# Tuning a minibinder against a Listeria phage head closure protein

The most distinctive residue at this site is a tryptophan, which sits on a strand of the target, a phage head closure protein from Listeria, among several basic side chains. An 87-residue minibinder lays two helices across this surface. All structures and binding effects described here come from computation, and none has been measured in the lab.

Target sequence: MEIGQLDTRITFNKKVQRKDDNGELKKVLAPTFSCWAEVRRATAKEFKEAEGRSTKITFAVRQQQQKKIETDMVITFEGGNFEVVETLPDYRKKELFLIKGELVEW

Starting binder: SNLTPDELDERFREEVQALLFAFADRVLIAFRREARGLLREIFGAEEGERIVRVLRDRSERIADGIIDSILEFVDRRLEARKRARQQ

Predicted starting complex, target first:
């Protein structure tokens, strides 16, 4: 059985500047693409060390998505936004690419 | 304050794209959820999961193609609007 079960949709967003109704420039998230992902939560140790103040999640996607992913993007998952902190290949499952995201407010 | 026509067009484009992604995500998730159980029952767990993965990947490619096609049409219409404003 393959471990990486890509059963969740996530959306990658770029940070863009857009005028609000008052004419002021604000950074907003603009969806760029969505794809299937496996959501892997941080280990209990990593979560405990963060003292519950921030939630880090590792997302695994198909390796072919790597070319669409930039480190300044934000992932939307279940109503939360996760800033890309680190990306790396999945050495165990070479068809997968890993993205570590940190929960942020937008 | 009022947005320029170009800024309104850009907002519209972004909103259409967001709607298309949200709709596609709902359809793809529902399709996989409903199909997975049936496929596992008909073909067995191992073969059923293999078929689910193929369908997941193919349906994603189809959805991406449809979204790209719609956005290409929208982009052409917005460009025409921009040219019309320039007379």
């Amino acid at each position: 059985m393959e471990i990486g079960q890509l059963d969740t949709r996530i959306t990658f967003n770029k940070k863009v500047q857009r005028k609000d109704d008052n004419g002021e420039l604000k950074k907003v998230l603009a969806p760029t693409f969505s794809c299937w992902a496996e959501v892997r939560r941080a280990t209990a140790k990593e979560f405990k060390e963060a003292e519950g103040r921030s939630t880090k999640i590792t997302f695994a996607v198909r390796q072919q998505q790597q070319k669409k992913i930039e480190t300044d993007m934000v992932i939307t998952f279940e109503g939360g936004n996760f800033e890309v902190v680190e990306t790396l290949p999945d050495y165990r499952k070479k068809e997968l690419f890993l993205i570590k995201g940190e929960l942020v407010e937008w | 304050s009022n947005l320029t026509p170009d800024e309104l067009d850009e907002r519209f484009r972004e909103e259409v794209q967001a709607l298309l992604f949200a709709f596609a995500d709902r359809v793809l998730i529902a399709f996989r959820r409903e199909a997975r159980g049936l496929l596992r029952e008909i073909f067995g767990a191992e073969e059923g999961e293999r078929i689910v993965r193929v369908l997941r990947d193919r349906s994603e490619r189809i959805a991406d193609g449809i979204i790209d096609s719609i956005l290409e049409f929208v982009d052409r219409r917005l460009e025409a609007r921009k040219r019309a404003r320039q007379q």

Each variant is made from the running best, initially the starting binder, and compared with it. Mutations always refer to the binder.

## E7L and E60T

E7 in helix 1 forms a salt bridge with target K19. E60 in helix 2 pairs with target R9, lies against the tryptophan, W36, and hydrogen-bonds to its backbone. Predicted binding strength for this variant is far lower than for the running best. It has no reliable pose to inspect, but removing acids that face basic residues is a plausible cause, and either mutation could be responsible.

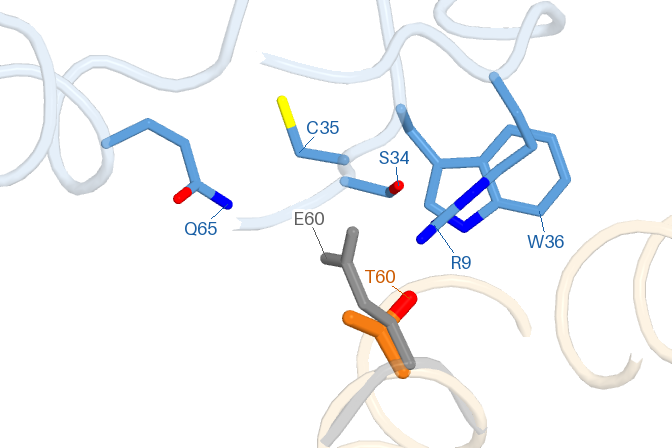
E60T laid onto the earlier pose near target R9 and W36, with the old side chain gray, the new one orange and target residues blue. Throughout, dashed lines are the polar contacts of just the one model drawn; the discussion ignores those that don't recur across predictions.

## Q17I and L28F

In helix 1, Q17 hydrogen-bonds to the backbone of target P31 and T32, while L28 only grazes target R9 and W36. Compared with the running best, the pair is predicted to reduce affinity sharply. The binder cannot be placed with confidence. Isoleucine cannot make glutamine's hydrogen bonds and phenylalanine may crowd the interface, but both explanations are guesses.

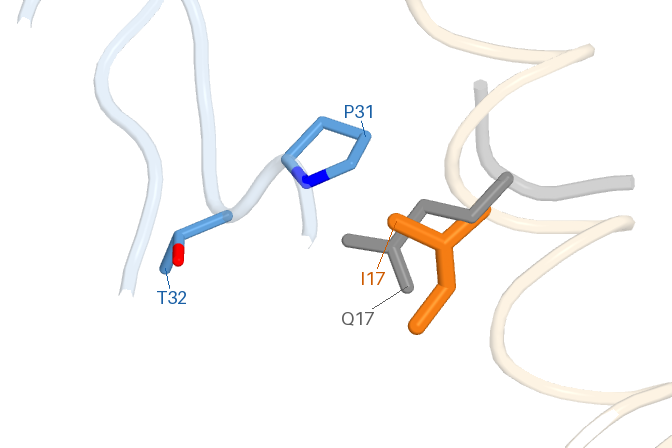
Q17I beside target P31 and T32.

## L28F and R32K

L28F now comes with a mutation of R32, a helix 1 residue resting against target D7 and W36. The predicted direction for binding is downward. Again no dependable pose emerges. Lysine keeps the positive charge, so side-chain size or shape at either position seems a likelier cause.

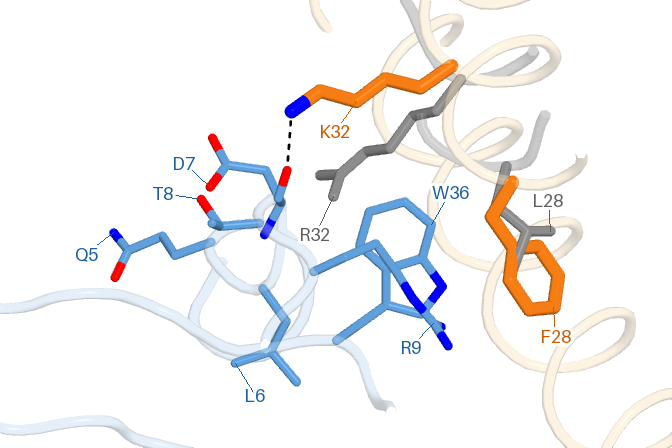
R32K and L28F near target D7, R9 and W36.

## E7M and E49D

E7 pairs with target K19, whereas E49 in helix 2 has no lasting contact with the target. In the model, the combination appears highly detrimental to binding. The bound arrangement is uncertain. Suspicion falls on E7M, since methionine can lie along a lysine but cannot balance its charge.

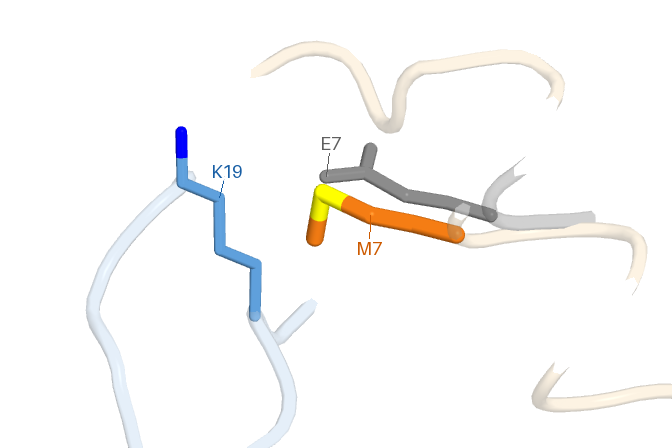
E7M beside target K19.

## D25I and R32V

D25 in helix 1 forms a salt bridge with target R9 and a hydrogen bond with S34, and binder R32 touches target D7 and W36. The model suggests that these mutations greatly hinder recognition of the target. No trustworthy pose results. A purely hydrophobic residue may be a poor neighbor for that arginine and serine, though R32V could also contribute.

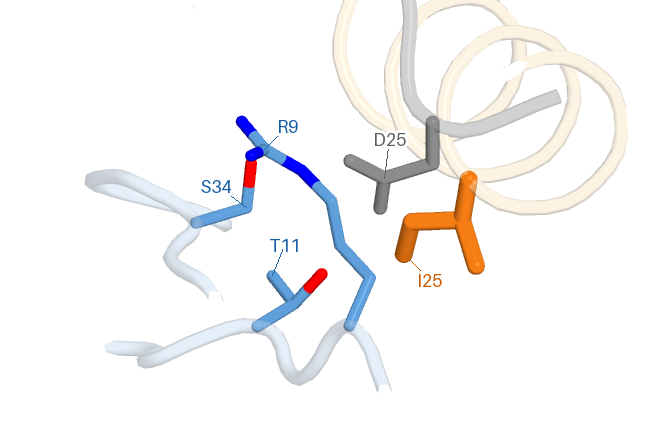
D25I near target R9, T11 and S34.

## E7D and R32I

This variant shortens the acid facing target K19 and replaces the arginine lying on target D7 and W36. It is predicted to bind far more strongly than the running best, and both mutations carry forward.

Binder D7 keeps the salt bridge to K19, and I32 sits against W36. Elsewhere, binder E10 gains a salt bridge with target R18, while binder Q17 loses its hydrogen bonds to the target backbone. Isoleucine plausibly gives the indole ring a compact nonpolar partner while removing positive charge near a basic surface, but the two mutations' contributions cannot be separated.

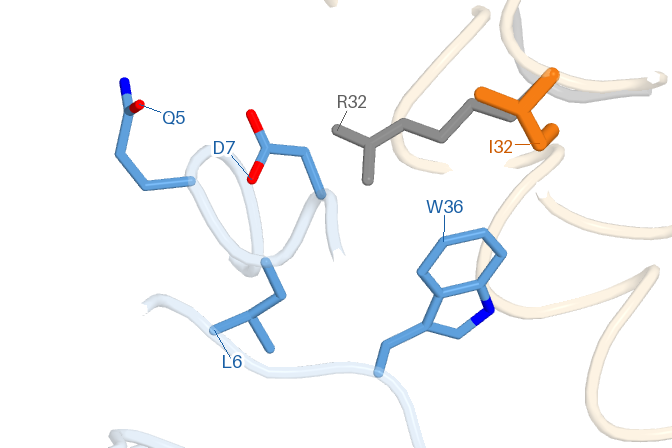
R32I near target D7 and W36.

## L3F and R56F

L3, in the binder's opening loop, touches target K19. R56 in helix 2 lies against target L6, D7 and W36 and hydrogen-bonds to the L6 backbone. Computed binding strength falls far below that of the running best.

F3 reaches target K19, D20 and D21, and F56 meets target I3, L6 and W36. However, the hydrogen bonds at position 56 are gone, as is the salt bridge from binder R11 to target D21. The aromatic packing probably fails to repay these polar losses.

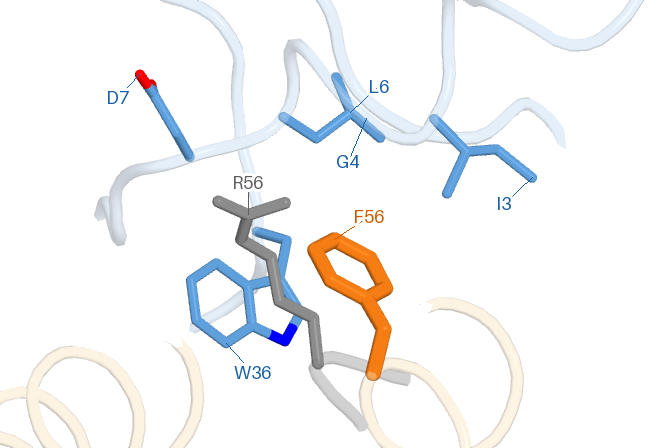
R56F among target I3, L6, D7 and W36.

## R11L and E14L

In helix 1, R11 pairs with target D21 and hydrogen-bonds to the K19 backbone, while E14 pairs with target R18. The two leucines are predicted to reduce affinity greatly. Both settle against R18, but the polar links vanish, and binder L3 and D7 lose hold of target K19. One reading is that R11 anchors this end of the helix for its neighbors.

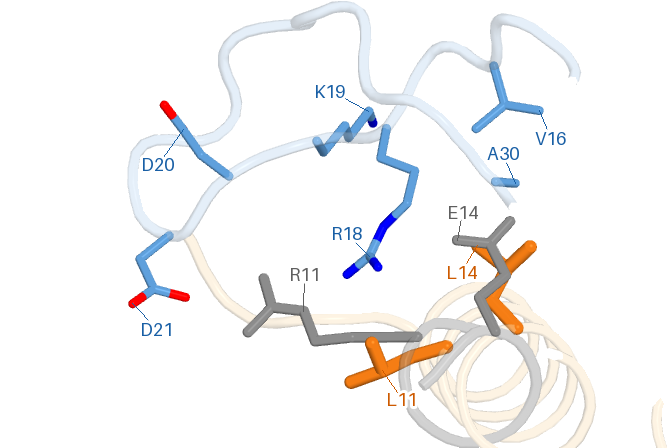
E14L and R11L near target R18, K19 and D21.

## S1Q and D25I

S1, at the binder's tip, hydrogen-bonds to the backbone of target loop residues N22 and G23. Binder D25 engages target R9 and S34. Predicted binding moves steeply downward, and the pose is unresolved. Both variants containing D25I fare badly, which casts suspicion on the isoleucine without isolating it.

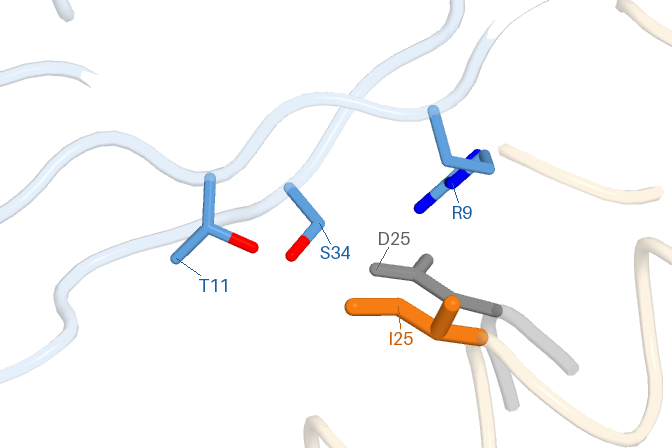
D25I facing target R9, T11 and S34.

## E10D and F21H

In helix 1, E10 pairs with target R18, and F21 covers target P31, T32 and F33. These mutations appear inconsequential for modelled binding and are not kept. D10 makes no stable contact, while H21 touches F33 and hydrogen-bonds to the backbone of target T32 and S34. The new hydrogen bonds may offset lost packing and salt bridges.

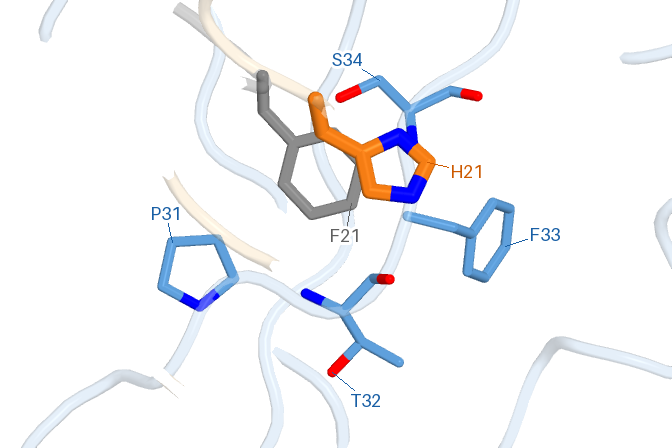
F21H against target P31, T32, F33 and S34.

## L3W and L28D

In the running best, L3 rests on target K19 and L28 on target W36. The model suggests that this pair severely hinders recognition, and it offers no convincing pose. Aspartate next to the indole would probably shed water without good compensation, and tryptophan may be too bulky at position 3.

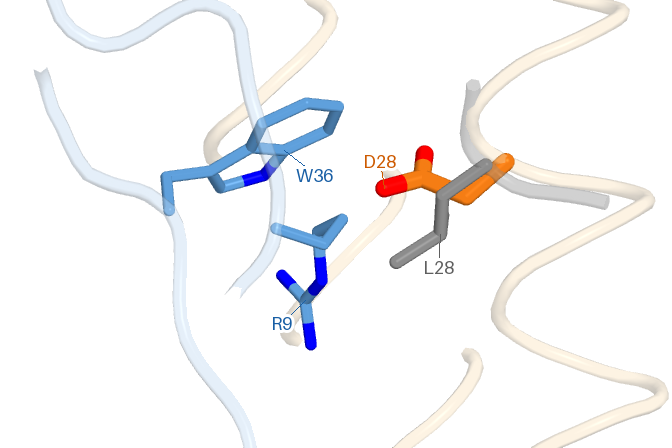
L28D laid onto the earlier pose near target R9 and W36.

## L19I and A63L

Neither L19 in helix 1 nor A63 in helix 2 consistently touches the target. The variant is expected to bind about as strongly as the running best, which stays in place. The new side chains also make no persistent contact, which likely explains the indifference.

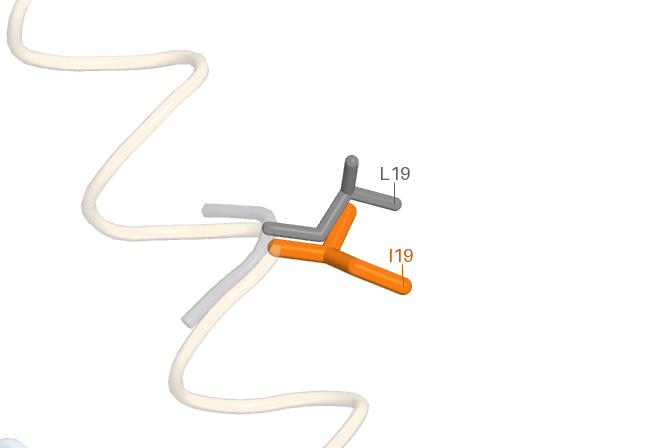
L19I, with no target residue close enough to draw.

## E14I and F21I

E14 has a salt bridge with target R18, and F21 lies across target P31, T32 and F33. Predicted binding strength is higher than for the running best, so both mutations carry forward.

I14 contacts target A30, and I21 keeps the partners phenylalanine had. Binder Q17 regains its hydrogen bond to the target T32 backbone, and binder R11 now leans on R18, although binder E10 lets go of it. A snug aliphatic fit along this strand seems to outweigh the lost salt bridges, with neither mutation tested alone.

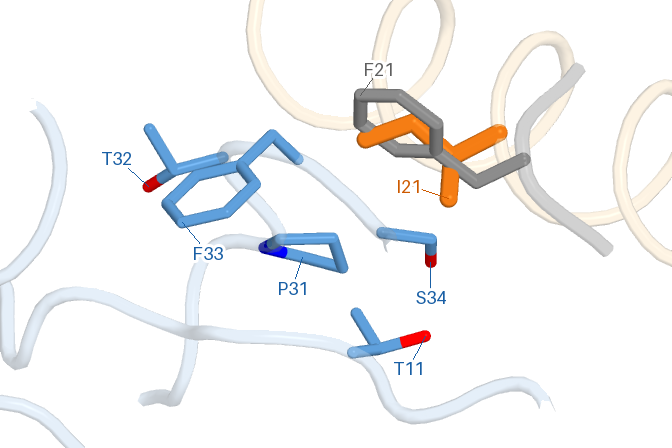
F21I against target P31, T32 and F33.

## Q17R and D57L

Q17 touches target T32 and hydrogen-bonds to its backbone, while D57 in helix 2 pairs with target R62. The mutations are predicted to preserve affinity, and neither is kept. R17 reproduces glutamine's contacts and L57 lies along R62, while binder D64 loses its salt bridge to target K68. Packing against the arginine may stand in for pairing with its charge.

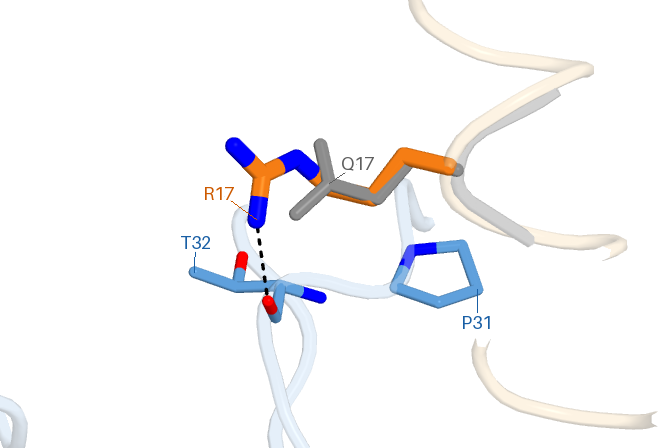
Q17R beside target P31 and T32.

## N2T and D25T

N2, in the opening loop, hydrogen-bonds to the backbone of target N22, and binder D25 links to target R9 and S34. Predicted binding shows no real shift, so the running best stands. T2 has no regular partner, and T25 keeps only the packing against R9. The salt bridge therefore looks dispensable. Threonine may fit better than isoleucine here because it is smaller and still polar.

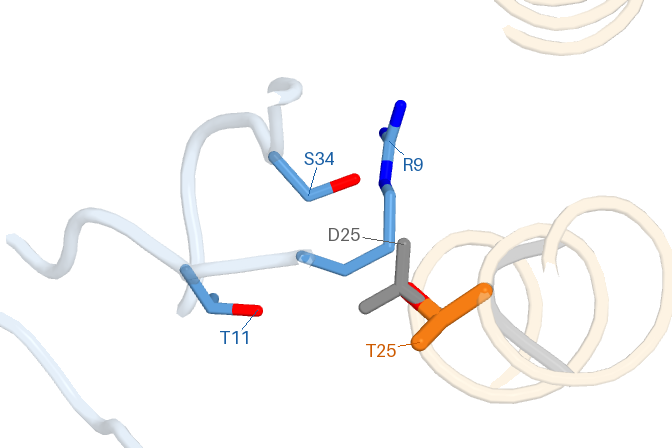
D25T near target R9, T11 and S34.

## D7L and I21Y

Binder D7 pairs with target K19, and I21 covers target P31, T32 and F33. This combination appears strongly detrimental to computed binding. L7 disengages, and binder L3 and R11 also lose their contacts with K19. Y21 shifts to target F33 and S34. The loss fits the other variants lacking an acid at position 7, though the displaced tyrosine may share the blame.

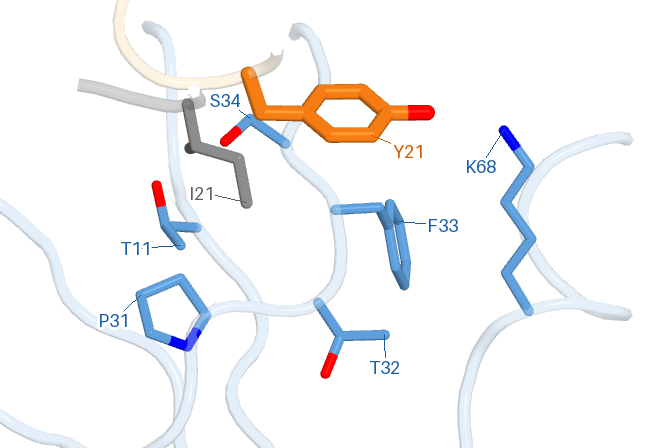
I21Y near target P31, T32, F33 and S34.

## I14L and E60S

I14 touches target A30. E60 pairs with target R9, lies against C35 and W36, and hydrogen-bonds to Q65 and the W36 backbone. This binder is predicted to bind about as strongly as the running best and is not adopted.

L14 moves to target R18, and S60 keeps just a hydrogen bond to R9. The contacts do not explain why so much can go at so little cost. The result does hint that E7L matters more than E60T in their shared variant.

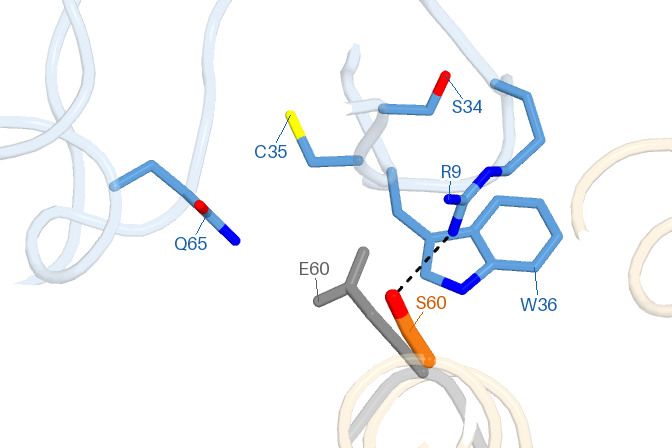
E60S near target R9, C35, W36 and Q65.

## The overall best design

The best design carries E7D, E14I, F21I and R32I, and is predicted to bind far better than the start.

Final sequence: SNLTPDDLDERFRIEVQALLIAFADRVLIAFIREARGLLREIFGAEEGERIVRVLRDRSERIADGIIDSILEFVDRRLEARKRARQQ

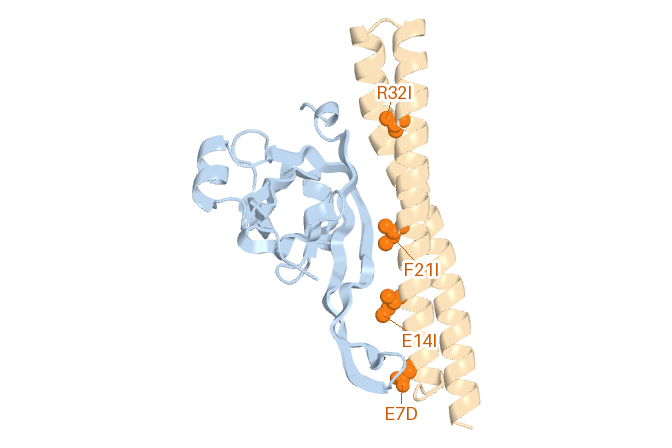
The final complex, with the target pale blue, the binder pale orange and side chains that differ from the start as orange spheres.

## What this target wants

Because the mutations come in pairs, preferences at single positions are inferences. Near the start of helix 1, the predictions favor charge pairing: an acid at position 7 for target K19, and arginine at 11 for target D21 and the K19 backbone. Further along they favor aliphatic side chains, with isoleucine at 14 and 21 over the target strand from A30 to F33, and leucine at 28 and isoleucine at 32 against target W36.

Position 25 seems to suit a small polar residue facing target R9. In helix 2, the favored design keeps arginine at 56, which combines packing on target W36 with hydrogen bonding to the target backbone. Positions 57 and 60 appear able to give up their salt bridges.

The predictions argue against hydrophobic replacements at 7, 11, 17 and 25, aromatic ones at 3, 28 and 56, tyrosine at 21, and an acid at 28.